An exposed β-strand poses an awkward chemical problem: its backbone offers hydrogen bonds only to a precisely aligned partner, which must also accommodate the greasy and polar side chains nearby. The target here, a peptidase S24/S26A/S26B/S26C domain-containing protein from Eubacteriales, presents such a strand to a 66-residue minibinder. All structures and binding effects described come from computational prediction, with none measured at the bench.

Target sequence: MTDDSVPTGFEPLPKMVKRPLVGSIACGEPITAEENIEDYVDVPENVQCDFCLRCKGDSMIDAGIHDGDVVYIHITPQVENGQIAAVRIEGEATLKRVFWNEETQTLQLLAENRNFAPLVYTGPVLNTVHIEGRAVGYTHWF

Starting binder: EKEPKFRVVYLIGENPEYYYKKFLKKIKKIYKKASKLEKKVLRRIYKYAKRRYLKKGIAPILMNPQ

Structure prediction before any mutation:
């Protein structure tokens, strides 16, 4: 009851829009290419989501994102330190927490699971990593 | 385990106070009309969402039950 001063009292249910759920990525294709789309899922229209990924396995458990959760991605190159991004590495999209170290000019991509090794990029190999977008939300079923 | 079906959308880094206030309003409304079993699930949703908001600034959106 923290918003009792609102005159209307209630908001309508959020409208849902369909957004592509990307399953696999063909080499050299845009992430949202039709052949990569496994399904379409309902996303609230006020969420800035361009496509979705399903979290596979345990790589993001320390962020509270479990196997099977749908993660919402906004296509943008703007990802700040500590944010979770969809990144394309060797033709495969995955979820990583992004850190840039200004002192060493080094990009670190971390799973949210200590059993996964950090990926570390510096110098020309930085051009082999493509940030597809920023995670802006995820679903959790109860 | 799979019933009742509530889906919570968690927003990362987008206006968390606004969405948390809306979440509180909506979960309270749904709770008043909920069955005993649904209330149990809704209490769990509330605790989990509150923790994420307070600790990480992650805002929940409670979706309508299916």
């Amino acid at each position: 009851m923290t918003d009792d001063s609102v005159p209307t009292g209630f908001e309508p249910l959020p409208k849902m829009v369909k957004r592509p759920l990307v399953g696999s990525i063909a080499c050299g294709e845009p992430i949202t290419a039709e052949e990569n789309i496994e399904d379409y899922v309902d996303v609230p229209e006020n969420v800035q989501c361009d496509f979705c990924l399903r979290c596979k396995g345990d790589s993001m458990i320390d962020a509270g994102i479990h196997d099977g959760d749908v993660v919402y991605i906004h296509i943008t190159p703007q990802v700040e330190n500590g944010q979770i991004a969809a990144v394309r590495i060797e033709g495969e999209a995955t979820l990583k927490r992004v850190f840039w170290n200004e002192e060493t000019q080094t990009l670190q991509l971390l799973a949210e699971n200590r059993n996964f090794a950090p990926l570390v990029y510096t110098g020309p190999v930085l051009n082999t990593v493509h940030i597809e977008g920023r995670a802006v939300g995820y679903t959790h079923w109860f | 385990e799979k019933e009742p079906k509530f889906r919570v959308v968690y927003l990362i880094g987008e206006n968390p106070e606004y969405y948390y206030k809306k979440f509180l309003k909506k979960i309270k409304k749904i709770y008043k009309k909920a069955s005993k079993l649904e209330k149990k699930v809704l209490r769990r949703i509330y605790k989990y969402a509150k923790r994420r908001y307070l600790k990480k600034g992650i805002a929940p959106i409670l979706m309508n039950p299916q």

Initially, F6, V8, Y10 and I12 in the binder's first strand pair with the backbone of target F142, H140, Y138 and V136, while two binder helices add side-chain contacts. Each round alters the current lead, the best binder so far, and changes carry forward only when they improve on it.

Round 1 makes V8H+K29F. Strand residue V8 pairs with target H140 and rests against target F142; K29, in the first helix, has no steady partner. The predicted verdict is essentially unchanged binding. H8 keeps valine's contacts and F29 reaches target G9 and F10, while contacts elsewhere come and go, perhaps cancelling out.

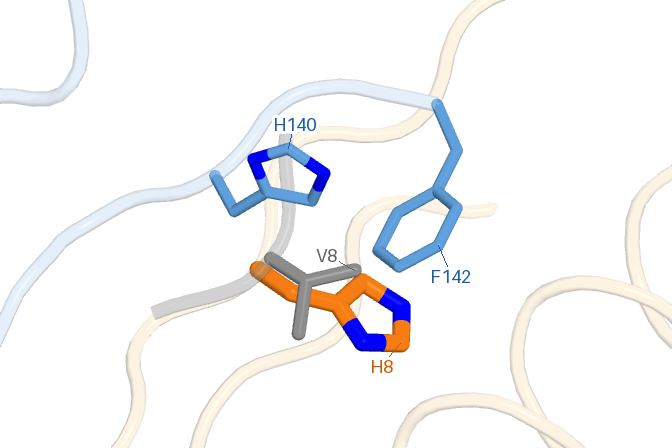
V8H is shown beside target H140 and F142, with the old side chain gray, the new one orange and target residues blue. In every panel, a dashed line is a polar contact in that particular model; the discussion ignores those that don't recur across predictions.

Round 2 tries Q66L at the binder's tail, where glutamine grazes target W141. This variant is expected to bind about as strongly. Leucine settles against the tryptophan, but a contact at a potentially mobile chain end may be worth little.

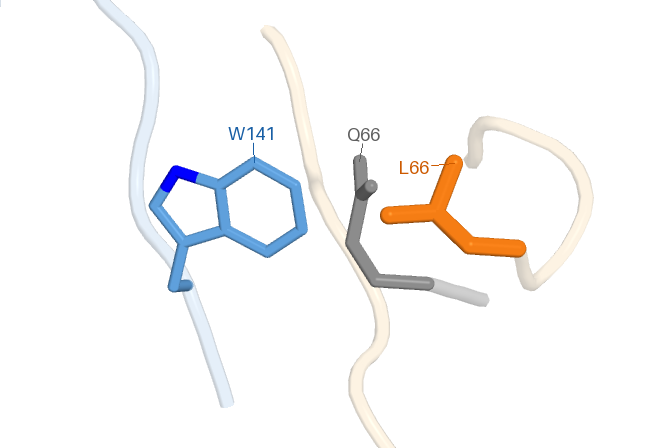
Q66L appears with target W141.

Round 3 combines V8K, at the valine beside target H140 and F142, with K28W, at a first-helix position lacking steady contact. Applied to this binder, the pair yields a far looser predicted binder. No reliable pose emerges. Lysine's charge may suit the aromatic neighbourhood poorly, though the tryptophan could also be responsible.

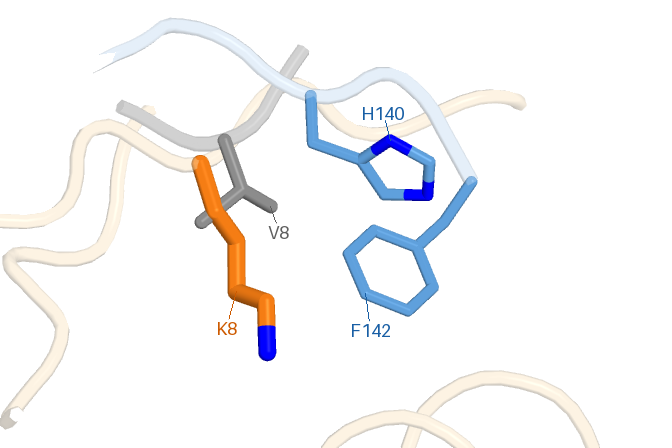
V8K appears with target H140 and F142.

Round 4 makes K22E+R44A. First-helix K22 forms a salt bridge with target E11, and second-helix R44 leans on target F142. The computed verdict is little change in binding. Neither replacement holds a steady contact, suggesting that these interactions are dispensable in this design.

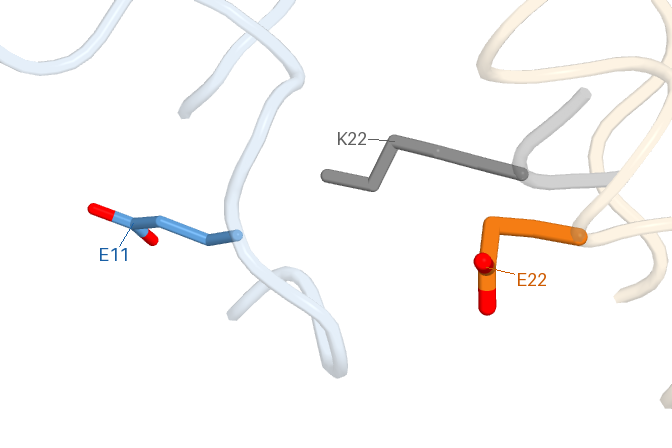
K22E is shown with target E11.

Round 5 tests V9L+K22Y, changing the strand valine against target P44 and Y72 and the lysine paired with target E11. The variant is predicted to bind about as strongly. L9 additionally reaches target Y138 and T139, while Y22 lets go of the glutamate, possibly an even trade.

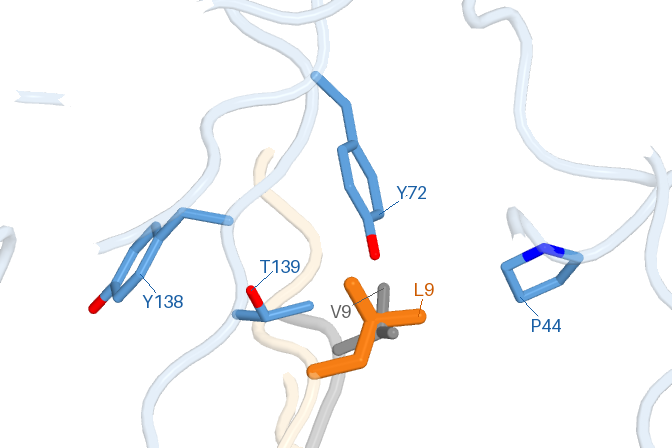
V9L is shown among target P44, Y72, Y138 and T139.

Round 6 brings P4G+Y19F. Loop residue P4 skims target F142, and first-helix Y19 hydrogen-bonds to target N46. Together the changes yield a binder modelled as roughly equivalent to the current lead. G4 stays peripheral, and F19 lacks the bonding hydroxyl, which apparently contributes little here.

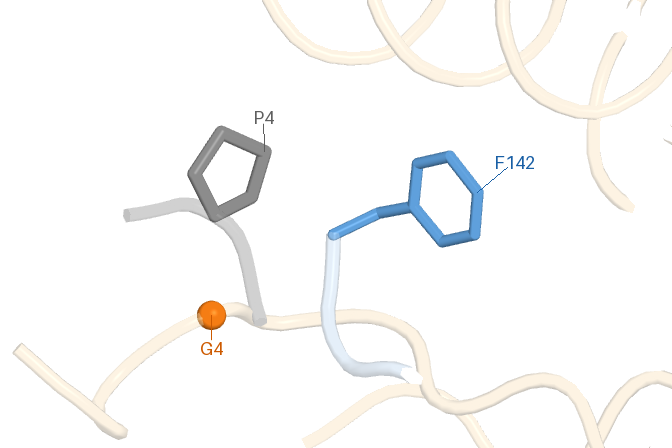
P4G is shown near target F142, with the old binder laid onto the new pose.

Round 7 makes R7P+Y48K. Strand residue R7 lies against target T139 and W141, and second-helix Y48 against target F142. The predicted verdict is reduced binding. The pose is too uncertain for contacts to explain the loss, and neither change can be blamed separately.

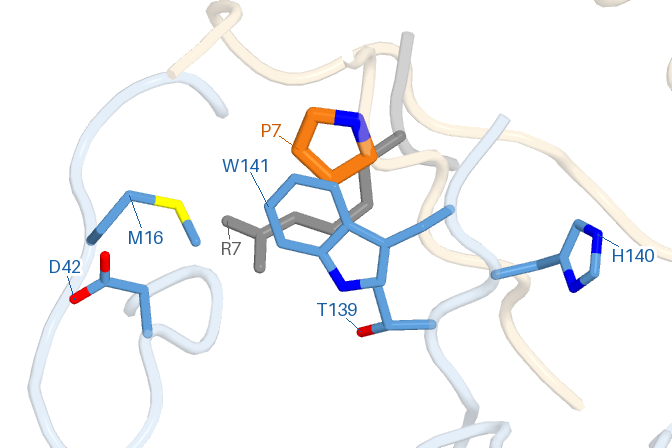
R7P appears with target D42, T139, H140 and W141.

Round 8 tries Y48K+R52L in the second helix. Y48 touches target F142, while R52 touches target G64 and hydrogen-bonds to target Y138. This variant is predicted to bind far more strongly and becomes the current lead.

K48 retains the phenylalanine contact and hydrogen-bonds to the backbone of target G64, against which L52 also rests. Binder K56 gains a salt bridge with target E112. Lysine offers both a greasy stem and a polar tip, and replacing two bulky residues may seat the helix better. Since Y48K also featured in round 7, its companion change evidently matters.

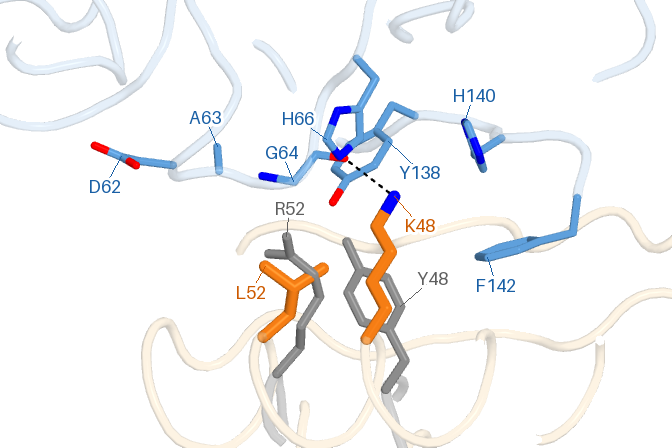
Y48K+R52L is shown with target A63, G64, Y138 and F142.

Round 9 introduces E14Q at a binder loop position with no steady partner. Applied to the current lead, it yields a tighter predicted binder and is kept. Q14 hydrogen-bonds to the backbone of target N46. The likely reason is that an amide can donate a hydrogen bond, which a charged carboxylate cannot.

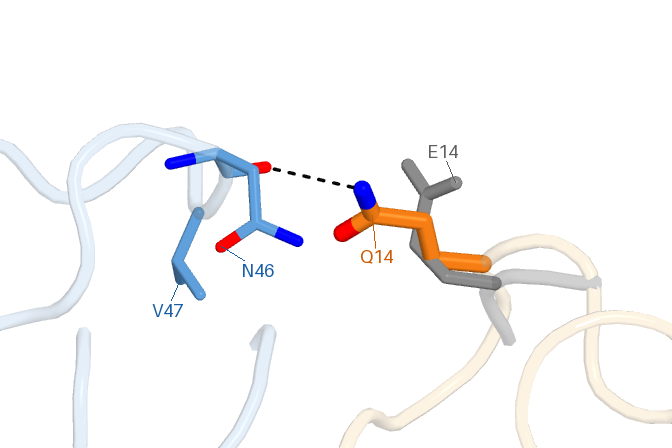
E14Q appears beside target N46 and V47.

Round 10 makes R7K+K48S. R7 now hydrogen-bonds to target T139 and the D42 backbone and touches target W141; K48 spans target G64 and F142. The computed verdict is about the same binding. Both positions lose their hydrogen bonds but keep their aromatic neighbours. Those bonds may be optional, or offset by gains such as binder K22's renewed salt bridge.

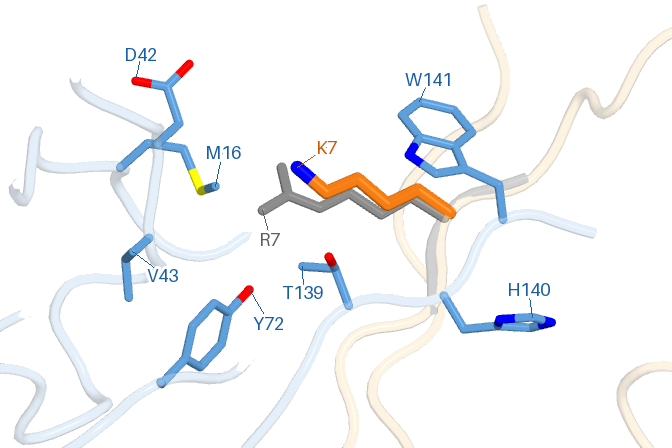
R7K is shown with target D42, T139 and W141.

Round 11 tests V8I+V9L, enlarging the valines that touch target F142 and target P44 and Y72, respectively. The variant is expected to bind less strongly. I8 keeps its contacts, L9 trades target P44 for V47, and binder R7 and Q14 lose their hydrogen bonds. The combined bulk may shift the strand, although V9L was tolerated in round 5.

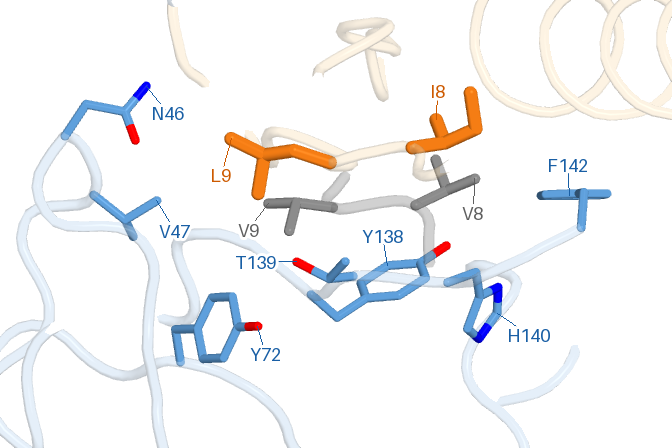
V8I+V9L appears among target V47, Y72, H140 and F142.

Round 12 makes R7E+N64P. R7 engages target D42, T139 and W141, while tail residue N64 brushes target L13. The pair yields a binder computed to be on a par with the current lead. E7 loses only the aspartate contact, and P64 nestles against target L13 and P14. Positive charge at binder position 7 seems unnecessary.

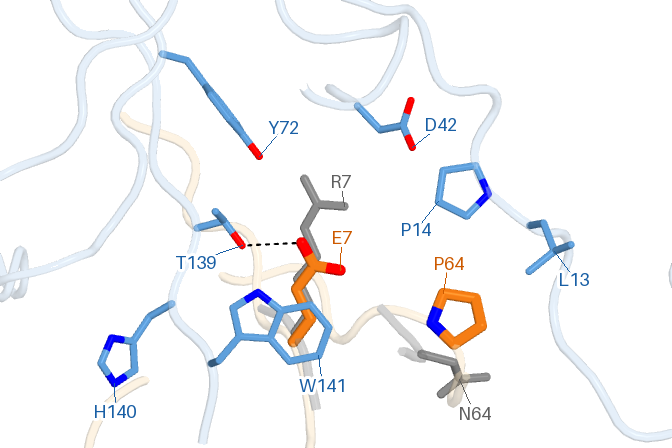
R7E+N64P is shown with target L13, P14, D42, T139 and W141.

Round 13 tries R7P+K26R, replacing that same arginine and a first-helix lysine that just reaches target L13. The predicted verdict is improved binding, and both changes carry forward. Binder P7 rests on target W141, R26 lies against target L13, and Y10 gains contact with target H140.

Proline plausibly fits because its ring suits an aromatic face and the neighbouring residues supply the backbone pairing. Its appearance in round 7 warns against judging a change from one combination.

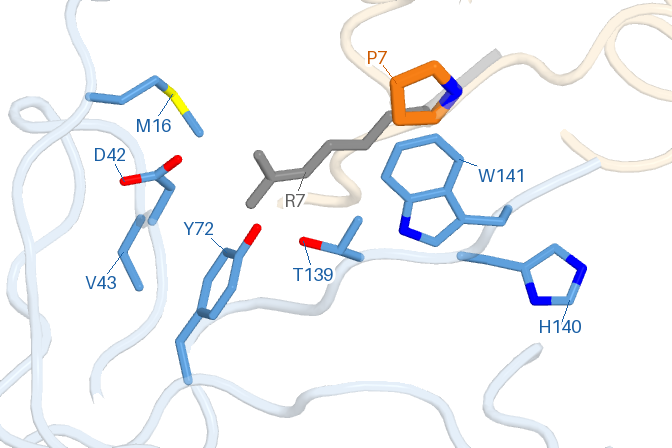
R7P is drawn with target D42, Y72, T139 and W141.

Round 14 makes L11Y+R44E. Strand residue L11 lightly contacts target V47, V136 and G137, and R44 leans on target F142. The variant is predicted to bind far less strongly. Y11 gains no packing, E44 keeps its contact, and binder Q14 and Y19 lose their bonds to target N46. Tyrosine may displace this region, but the charge reversal could contribute too.

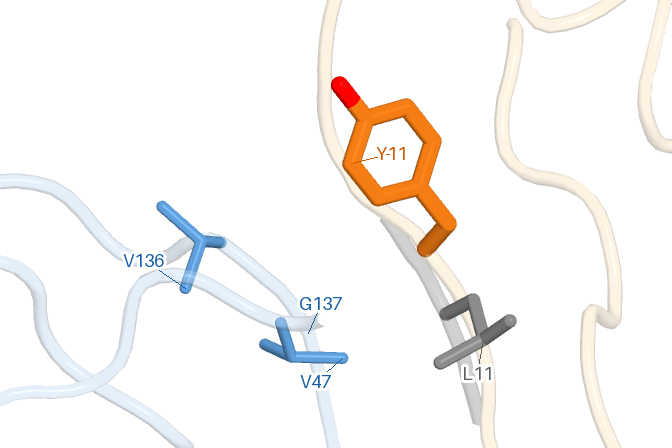
L11Y appears with target V47, V136 and G137.

Round 15 tests V9W+L52I, where V9 meets target P44 and Y72 and L52 covers target A63 and G64. These changes yield a much looser binder in the prediction. W9 keeps valine's partners, I52 loses the alanine, and the bonds to target N46 again vanish. Crowding by tryptophan is plausible, though inseparable from the isoleucine's effect.

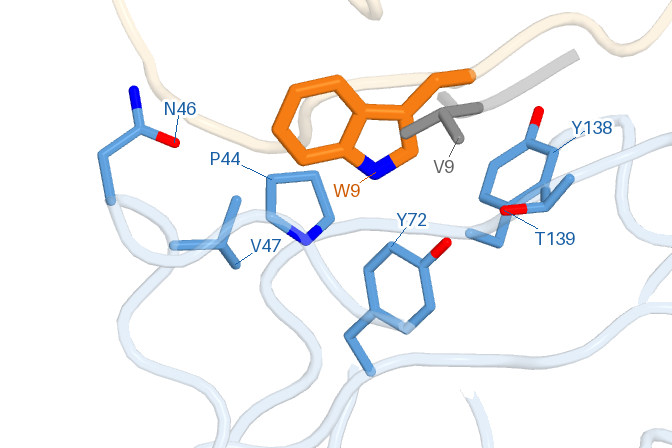
V9W is shown among target P44, N46, V47 and Y72.

Round 16 makes Y10L, at a tyrosine that pairs with target Y138 and packs against it and target H140. The computed verdict is reduced binding. Leucine preserves the backbone pairing but loses the histidine, and binder R44 and K48 also shed contacts. The broad ring may support both strand and helix against the target.

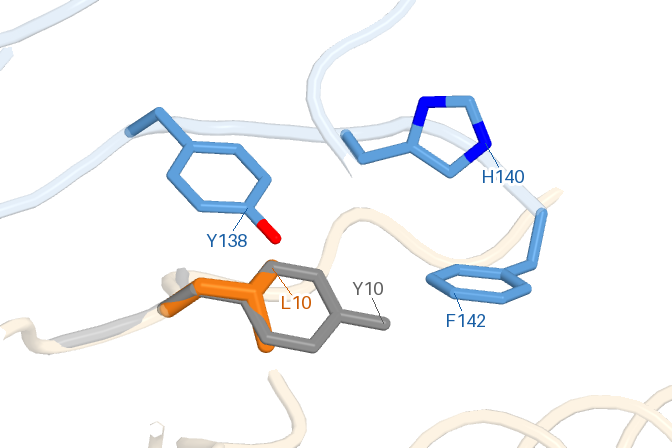
Y10L appears with target Y138, H140 and F142.

Round 17 tries K22E+N64I. K22 rests against target E11, and N64 brushes target L13. The variant is expected to bind less strongly. E22 sits near the like-charged target E11, while I64 only grazes target P7. Repulsion may contribute, but K22E was tolerated in round 4, so any penalty would depend on its setting.

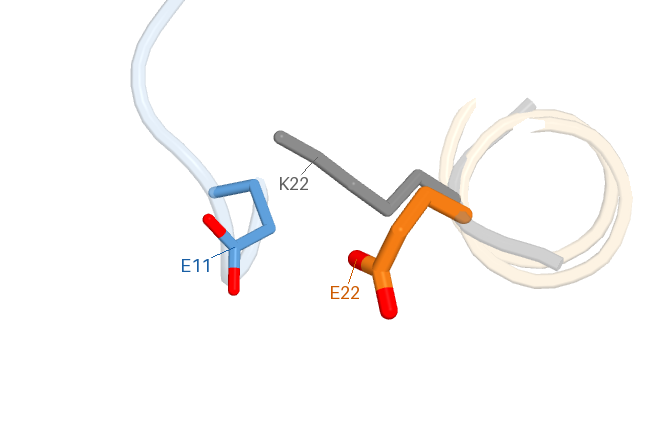
K22E is drawn beside target E11.

Round 18 makes P4I+R26K, changing the proline that skims target F142 and the arginine on target L13. The pair yields a looser predicted binder. I4 remains marginal, K26 largely withdraws from the leucine, and binder V41 loses target F142. With round 13, this suggests that arginine's reach helps, though neither round isolates it.

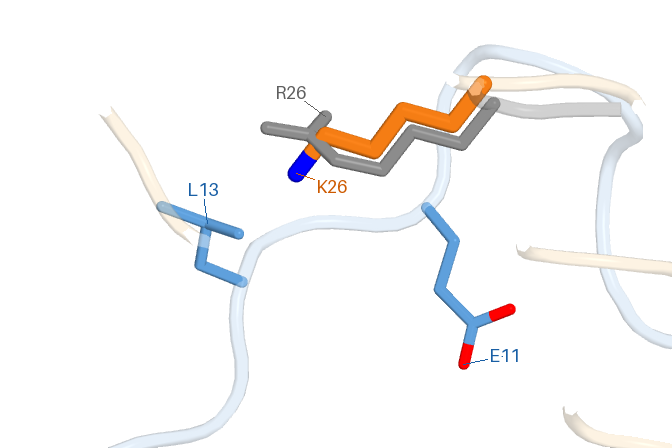
R26K is shown with target E11 and L13.

Round 19 tests I61M in the binder's second strand, where isoleucine touches target P14. The predicted verdict is essentially unchanged binding. Methionine also reaches target P44, but binder I12 loses target A135, perhaps offsetting the gain.

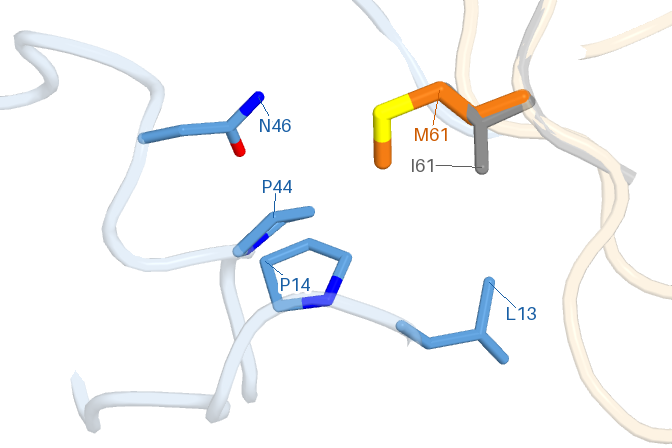
I61M appears with target L13, P14, P44 and N46.

The best design of the series is therefore the round 13 variant, carrying R7P+E14Q+K26R+Y48K+R52L. Its interface is confidently modelled, and its predicted binding is far better than that of the start.

Final binder: EKEPKFPVVYLIGQNPEYYYKKFLKRIKKIYKKASKLEKKVLRRIYKKAKRLYLKKGIAPILMNPQ

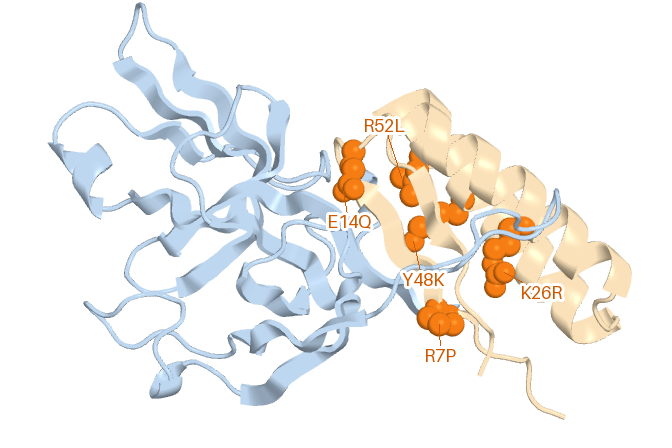
The final complex has the target in pale blue, the binder in pale orange and side chains that differ from the start as orange spheres.

For this target, the predictions favor a binder strand whose positions 6, 8, 10 and 12 pair with the target backbone from F142 to V136. They favor compact valines at binder positions 8 and 9, an aromatic ring at 10, and a hydrogen-bond donor at 14 for the backbone of target N46. Binder position 7 accepts varied side chains against target W141, including proline in the final setting.

Around that strand, the preferred second helix gathers V41, R44, I45 and K48 around target F142, sets L52 on target A63 and G64, and offers K56 to target E112. In the first helix, R26 reaches target L13.

The predictions argue against lysine at binder position 8, added bulk at 8 and 9 together, large aromatics at 9 or 11, and an acid held close to target E11, although each of these cautions rests on paired changes. Extra greasy contacts from the binder's tail bring no clear predicted benefit.